Q: The target is a DUF4258 domain-containing protein from the Parcubacteria group.

Target sequence: MQKKNPLFPQKPALKWTMHVKGKMRFYGLSESRVKRVIAHPERAEAGIAPKTTAVMQPITKKGKITQEIWVMYQDKKTQRTIITAWRYPGKSPVRETIPIPGNIRDELQREGYLT

Starting minibinder sequence: QDLSGFTHEERIEYFDGLSALINGTPEARQILEGLTPESKEKLIAIARRYFPDEDAALVEKLVAAQ

Modelled complex:
Amino acid sequence: MQKKNPLFPQKPALKWTMHVKGKMRFYGLSESRVKRVIAHPERAEAGIAPKTTAVMQPITKKGKITQEIWVMYQDKKTQRTIITAWRYPGKSPVRETIPIPGNIRDELQREGYLT
Amino acid sequence: QDLSGFTHEERIEYFDGLSALINGTPEARQILEGLTPESKEKLIAIARRYFPDEDAALVEKLVAAQ
Repeated sequence: MQKKNPLFPQKPALKWTMHVKGKMRFYGLSESRVKRVIAHPERAEAGIAPKTTAVMQPITKKGKITQEIWVMYQDKKTQRTIITAWRYPGKSPVRETIPIPGNIRDELQREGYLT
Repeated sequence: QDLSGFTHEERIEYFDGLSALINGTPEARQILEGLTPESKEKLIAIARRYFPDEDAALVEKLVAAQ
């Protein structure tokens, strides 16, 4: 029998890249919002870089998904690096490649996140 | 599909422009200066479809001021 449920959840130390800070400003995403997507994702997929995870929460309007908020991060031991975040218009297909915008993919490649 | 008659690529392109307008980023000025009657109409339609009503109203106000 396992004793679980420490009084407080375990959290890794968060590192916010310059890239994600720029995207958070551009898309109007707070740290709190990004943390919420990571903590309670509706979908979790492999990211586009080695050892990365992409997670999503939808936004609804009148009962219909109108946006998805995506966050991509990488975990190492006790550190989580939040690499990028974006908003996707509408609902992306399930179990296909994550709907990362081409400009973000290009930026991440230039910055060395995809190697 | 036919949610607004926009392709996937058109939705992404206009969506980023709307994000800049709604959040007041430096890119917003260039977007407003480059509006055409067609792009104004498309921005408003996408805002009404994919953004909360108060954000769509902001977009309509901003593009009307041009």

A: All structures and binding effects here are computed estimates, untested by experiment.

Q: The first candidate changes binder Phe15 to Tyr and Tyr50 to Phe. Phe15, in helix 1, rests against target Gln67, Arg87, Tyr88 and Pro89. Tyr50, in helix 3, touches target Thr66, Pro89 and Gly90, and its backbone hydrogen-bonds to Gln67. Would predicted binding get stronger?

A: No, it would weaken, and the binder cannot be placed reliably. One ring gains a hydroxyl and the other loses one, both beside target Pro89, so either could be responsible.

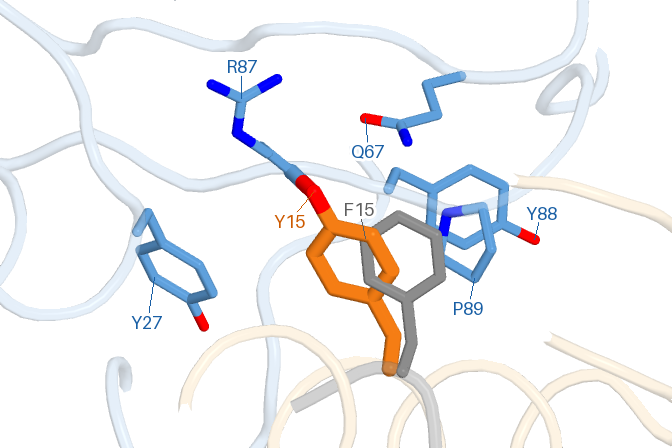
Binder Phe15 to Tyr near target Tyr27, Gln67, Arg87, Tyr88 and Pro89, with the old side chain gray, the new one orange and target residues blue. Only one of the repeated predictions is pictured each time, with dashes for its possible hydrogen bonds; the text follows the consensus of the predictions, so the two can differ.

Q: Binder Asn23, in helix 1, hydrogen-bonds to the backbone of target Phe26 and Tyr27. Is predicted binding impaired by Asn23 to Asp?

A: No, it's about preserved, though the binder sits differently and Asp23 makes no consistent contact. Asp lacks the amide's hydrogen-bond donor, which may explain the lost bonds. The starting design remains the running best.

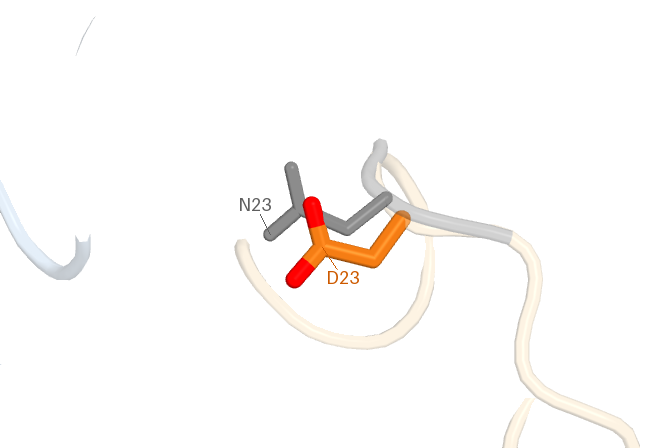
Binder Asn23 to Asp, with the old binder overlaid on the new pose and no target residue near enough to draw.

Q: Tell me whether binder Asn23 to Gly, at that same backbone contact, affects predicted binding.

A: It seems to: binding weakens, with no dependable placement. Glycine has no side chain to reach the target and may also loosen the helix.

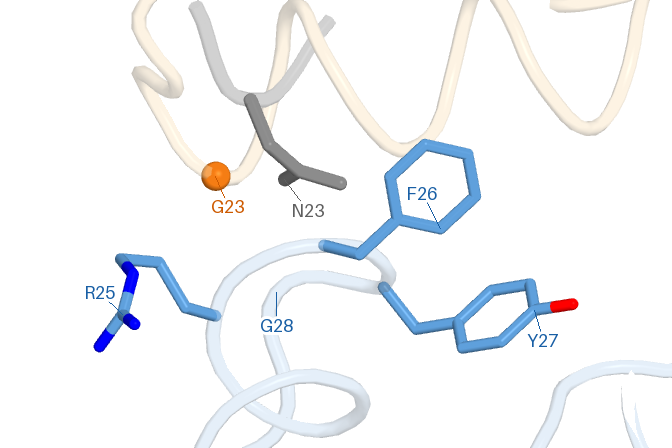
Binder Asn23 to Gly beside target Arg25, Phe26, Tyr27 and Gly28.

Q: Binder Asp53, in helix 4, forms a salt bridge with target Lys61. With Asp53 to His, would predicted binding get stronger?

A: No, it would weaken, and the arrangement becomes uncertain. Histidine is mostly neutral, so it probably cannot replace the negative charge facing the lysine.

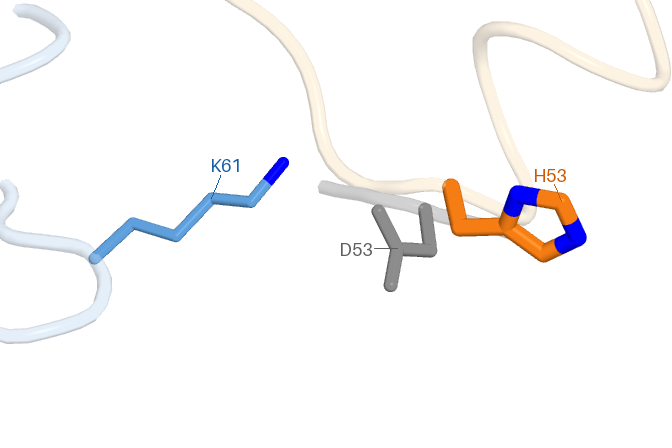
Binder Asp53 to His beside target Lys61.

Q: Binder Asp16, in helix 1, lies against target Phe26 and Tyr27 and hydrogen-bonds to Tyr27. Is predicted binding impaired by Asp16 to Leu?

A: Yes, impaired, and no clear binding mode emerges. Leucine might seem suited to two aromatic neighbours, but it cannot make the hydrogen bond, which is the likely cost.

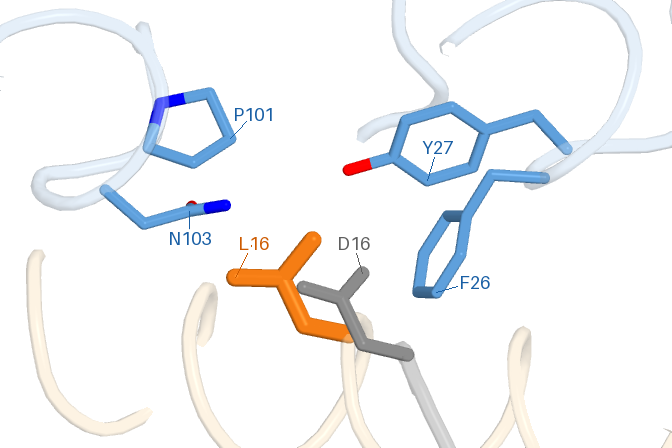
Binder Asp16 to Leu near target Phe26, Tyr27, Pro101 and Asn103.

Q: Tell me whether binder Asp16 to Met, facing those same rings, affects predicted binding.

A: It seems to: binding weakens sharply, again without a reliable placement. Flexibility doesn't rescue a nonpolar side chain here, which suggests that target Tyr27 needs a polar partner.

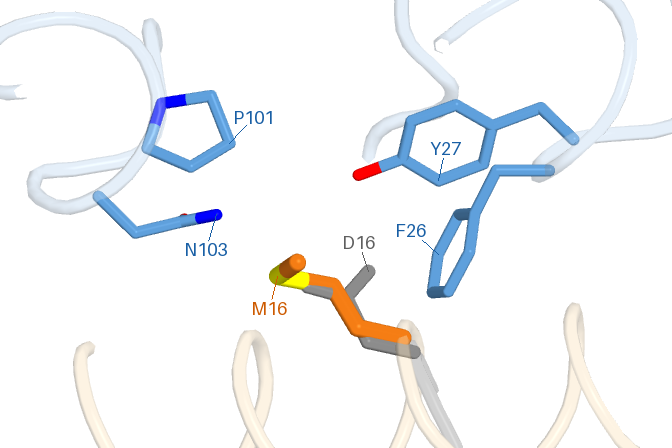
Binder Asp16 to Met near target Phe26, Tyr27, Pro101 and Asn103.

Q: Binder Pro52, in the loop between helices 3 and 4, only grazes target Lys61. With Pro52 to Ser, would predicted binding get stronger?

A: Yes, much stronger, and this becomes the running best. Ser52 also just brushes Lys61, and binder His8 loses a hydrogen bond to target Tyr88, so the contacts don't explain the gain. Perhaps removing proline's rigid ring lets the loop settle better.

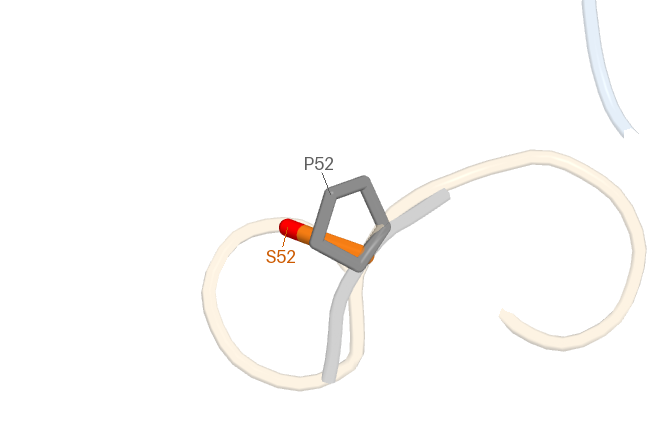
Binder Pro52 to Ser, with no target residue near enough to draw.

Q: With Ser52 in place, binder Phe15 still touches target Gln67, Arg87, Tyr88 and Pro89, while binder Tyr50 meets Gln67, Pro89 and Gly90. Is predicted binding impaired by Phe15 to Tyr plus Tyr50 to Phe now?

A: Yes, severely, and the binder's position is unresolved. The new loop doesn't make the pair tolerable, and the two effects still can't be separated.

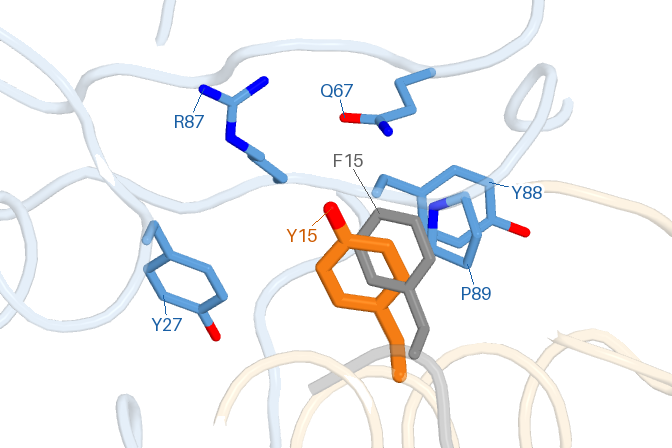
Binder Phe15 to Tyr near target Tyr27, Gln67, Arg87, Tyr88 and Pro89.

Q: Binder Ser19, in helix 1, touches target Phe26 and Tyr27, and the backbone of binder Phe51, in the loop, hydrogen-bonds to target Lys61. Tell me whether Ser19 to Met with Phe51 to Leu affects predicted binding.

A: It seems to: binding improves, and both mutations join the running best. Met19 meets the same rings, plausibly covering more of them, and Leu51 keeps the backbone bond. Binder Arg11 gains a hydrogen bond to target Tyr88, while binder Phe15 loses touch with that residue. This candidate alone can't divide the credit.

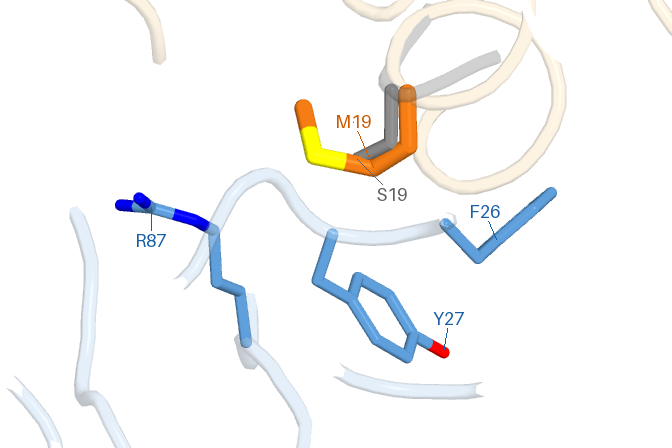
Binder Ser19 to Met near target Phe26, Tyr27 and Arg87.

Q: In helix 1, binder Ile12 rests on target Tyr88 and Pro89, and binder Ala20 makes glancing contact with target Phe26. With Ile12 to Leu and Ala20 to Ile, would predicted binding get stronger?

A: No, it would fall steeply, leaving no trustworthy placement. Both remain nonpolar, so shape is the likely problem: altered branching at 12, extra bulk at 20, or both.

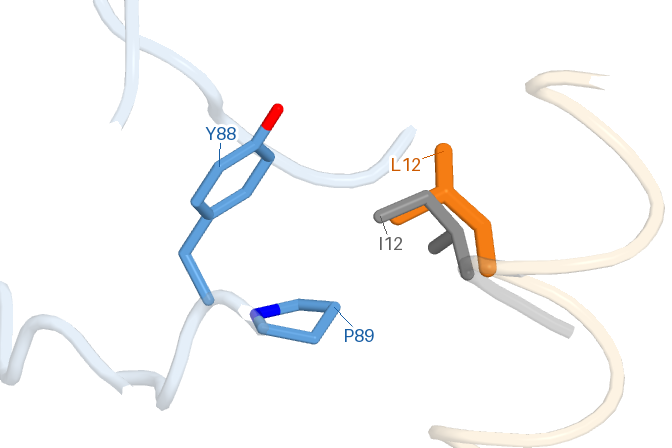
Binder Ile12 to Leu near target Tyr88 and Pro89, with the variant overlaid on the earlier design's pose.

Q: Binder His8, early in helix 1, now hardly reaches target Tyr88. Is predicted binding impaired by His8 to Glu?

A: Not at all; it's enhanced, and Glu8 enters the running best. It lies against Tyr88, hydrogen-bonds to it and forms a salt bridge with target Arg95. A carboxylate probably suits this spot because it can serve both a hydroxyl and a positive charge.

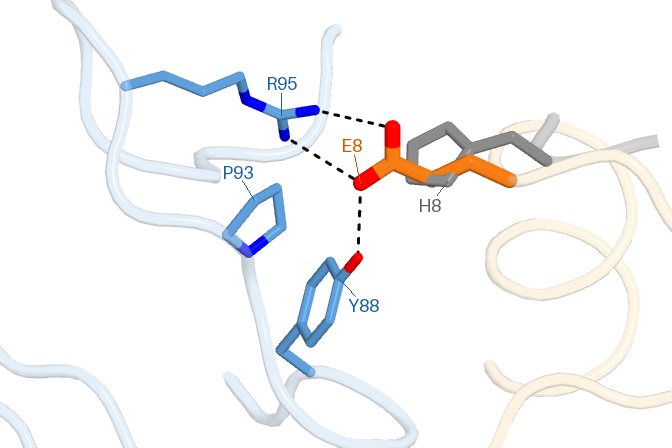
Binder His8 to Glu near target Tyr88, Pro93 and Arg95.

Q: Binder Phe15 sits against target Gln67, Arg87 and Pro89, and binder Asp16 touches Phe26 and bonds to Tyr27. Tell me whether Phe15 to Gln with Asp16 to Arg affects predicted binding.

A: It seems to: binding weakens greatly, and no convincing complex forms. The pair removes a central aromatic ring and replaces a short acid with a long, positive side chain. Either could disrupt the fit.

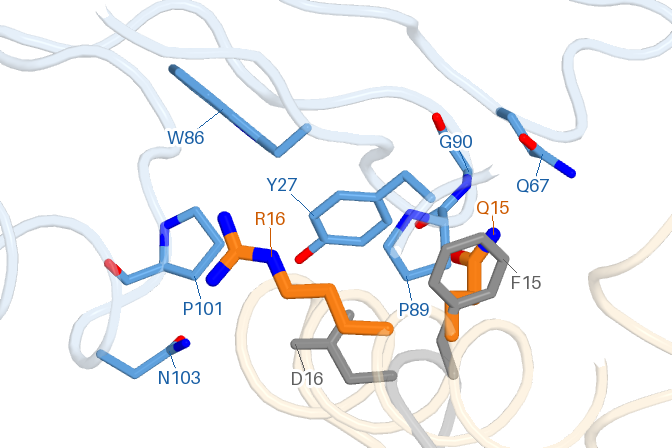
Binder Phe15 to Gln and Asp16 to Arg near target Tyr27, Gln67, Trp86, Pro89 and Asn103, with the variant overlaid on the earlier design's pose.

Q: Binder Arg49, in helix 3, sits close to another positive charge, target Lys64. With Arg49 to Glu, would predicted binding get stronger?

A: No, it would stay about the same, so the running best keeps Arg49. Glu49 does form a salt bridge with Lys64. Possibly water screens these charges, making both the repulsion and the attraction minor.

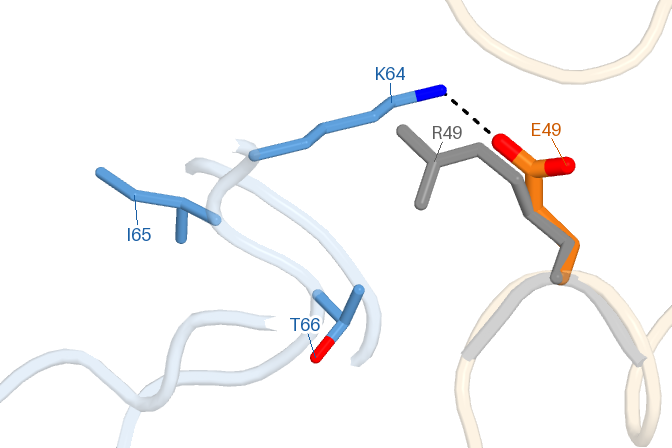
Binder Arg49 to Glu near target Lys64, Ile65 and Thr66.

Q: Binder Leu51 hydrogen-bonds to target Lys61 through its backbone. Is predicted binding impaired by reverting Leu51 to Phe?

A: Yes, heavily. The backbone bond survives and binder Met19 even gains contact with target Arg87, so lost contacts aren't the explanation. Leucine evidently matters in this design, perhaps because it fits the loop better than a bulky ring.

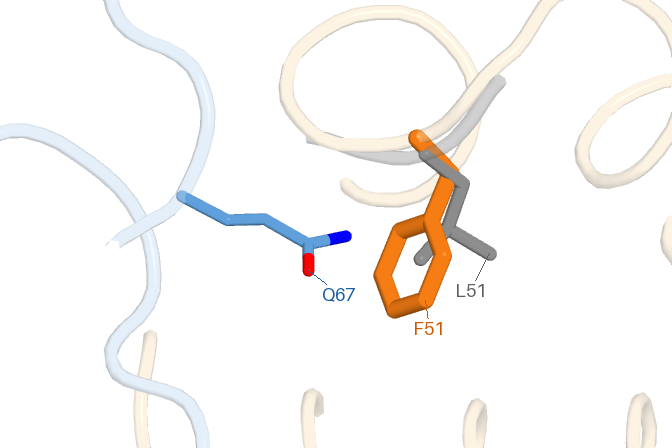
Binder Leu51 to Phe near target Gln67.

Q: Tell me whether binder Asp16 to Gln with Arg49 to Glu affects predicted binding. The first meets target Phe26 and Tyr27, and the second lies near target Lys64.

A: It doesn't appear to, and neither is kept. Gln16 touches Phe26 and hydrogen-bonds to Tyr27 and target Asn103, while Glu49 pairs with Lys64. Since Glu49 alone changes little, position 16 seems to need hydrogen bonding more than negative charge.

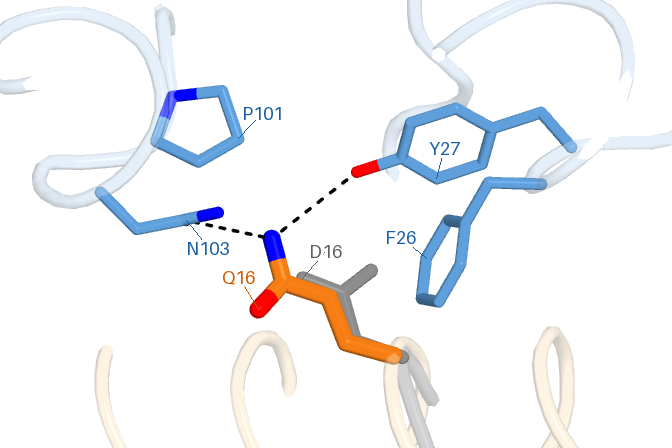
Binder Asp16 to Gln near target Phe26, Tyr27, Pro101 and Asn103.

Q: Binder Tyr50 touches target Thr66, Pro89 and Gly90, and the backbones of Tyr50 and Leu51 bond to target Gln67 and Lys61 respectively. With Tyr50 to Phe and Leu51 to Phe, would predicted binding get stronger?

A: No, it would weaken, although those contacts persist and binder Met19 again reaches target Arg87. Phe51 alone costs more than this pair does, so it is the likelier cause, and the hydroxyl of Tyr50 may be dispensable.

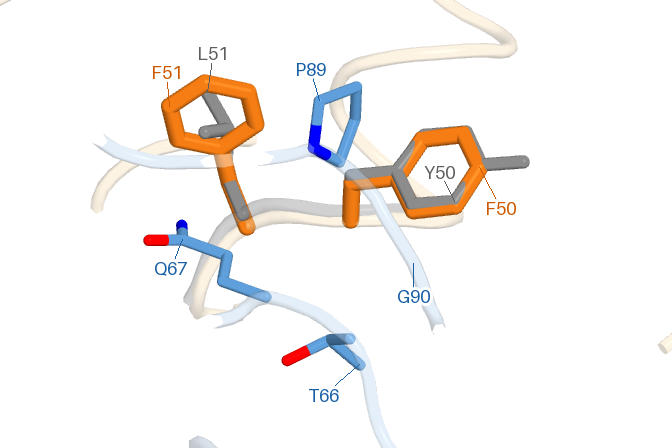
Binder Tyr50 to Phe and Leu51 to Phe near target Thr66, Gln67, Pro89 and Gly90.

Q: Binder Ala20 now nestles against target Phe26. Is predicted binding impaired by Ala20 to Glu?

A: Yes, impaired. Glu20 still touches Phe26, but the binder shifts: its Thr25 leaves that ring and its Arg49 moves away from target Lys64. A larger, charged side chain probably fits poorly where a methyl group sat.

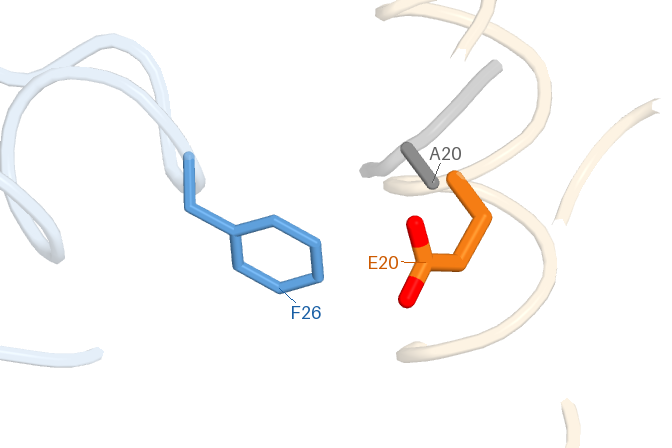
Binder Ala20 to Glu beside target Phe26.

Q: Tell me whether binder Phe15 to Tyr with Ala20 to Val affects predicted binding. Phe15 covers target Gln67, Arg87 and Pro89, and Ala20 meets target Phe26.

A: It seems to: binding weakens markedly. Both keep their neighbours, and Tyr15 adds a hydrogen bond to Gln67, but binder Thr25 again leaves Phe26 and Arg49 draws away from target Lys64. The resemblance to Glu20 suggests crowding at 20, though Tyr15 may contribute.

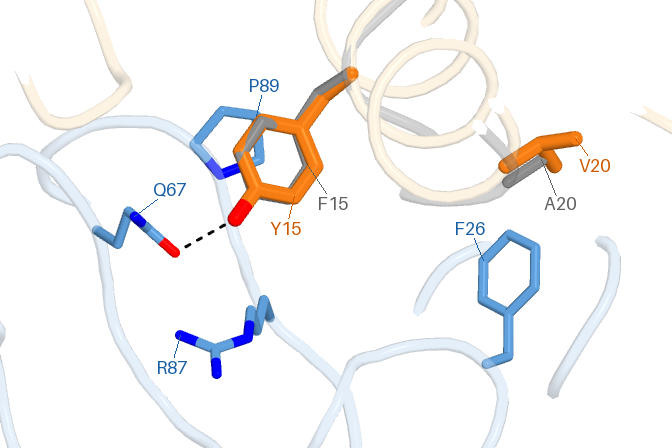
Binder Phe15 to Tyr and Ala20 to Val near target Phe26, Gln67, Arg87 and Pro89.

Q: Binder Met19 lies across target Phe26 and Tyr27. With Met19 to Thr, would predicted binding get stronger?

A: No, it would be far weaker. Thr19 still touches both rings, and binder Arg49 is no longer near target Lys64. A short, polar side chain probably covers the rings less well, and threonine's branching is less favorable in a helix.

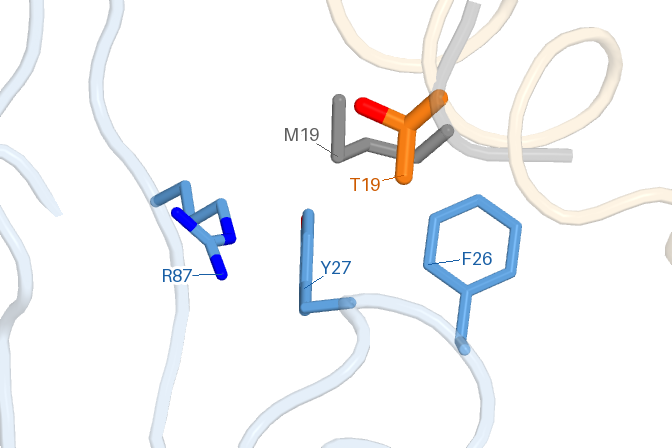
Binder Met19 to Thr near target Phe26, Tyr27 and Arg87.

Q: Which design is best overall?

A: The one carrying His8 to Glu, Ser19 to Met, Phe51 to Leu and Pro52 to Ser. It is predicted to bind far better than the start, with a confidently modelled interface.

Final sequence: QDLSGFTEEERIEYFDGLMALINGTPEARQILEGLTPESKEKLIAIARRYLSDEDAALVEKLVAAQ

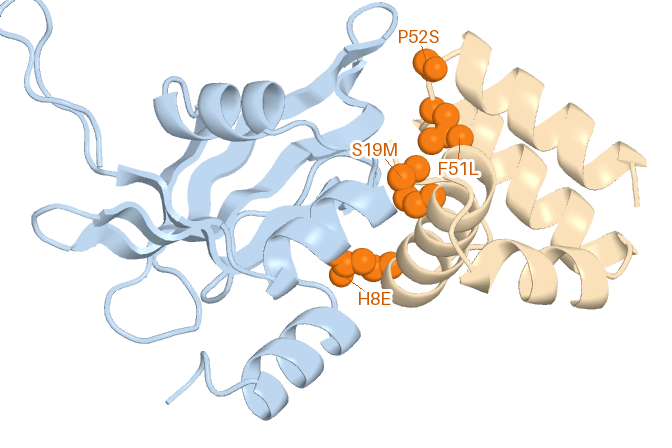
The whole final complex, with the target pale blue, the binder pale orange and side chains that differ from the start as orange spheres.

Q: What does this target want from a binder?

A: Against target Phe26 and Tyr27, the predictions favor a long nonpolar Met at binder position 19, a small Ala at 20, and a hydrogen-bonding Asp or Gln at 16. Asn23 bonds to the target backbone there, though Asp is tolerated in an earlier design with a different pose.

Around target Tyr88 and Pro89, they favor Glu8, which also reaches Arg95, alongside Arg11 and an aromatic ring at 50. Ile12 and Phe15 look worth keeping, though they only change in paired mutations. Near target Lys61, they favor an acid at 53 and a loop with Leu51 and Ser52, whose side chains seem to help indirectly.

They disfavor nonpolar residues at 16, Thr at 19, larger residues at 20, Gly at 23, Phe at 51, Pro at 52 and His at 53. An extra polar contact is no guarantee either: the salt bridge from position 49 to target Lys64 brings no predicted gain.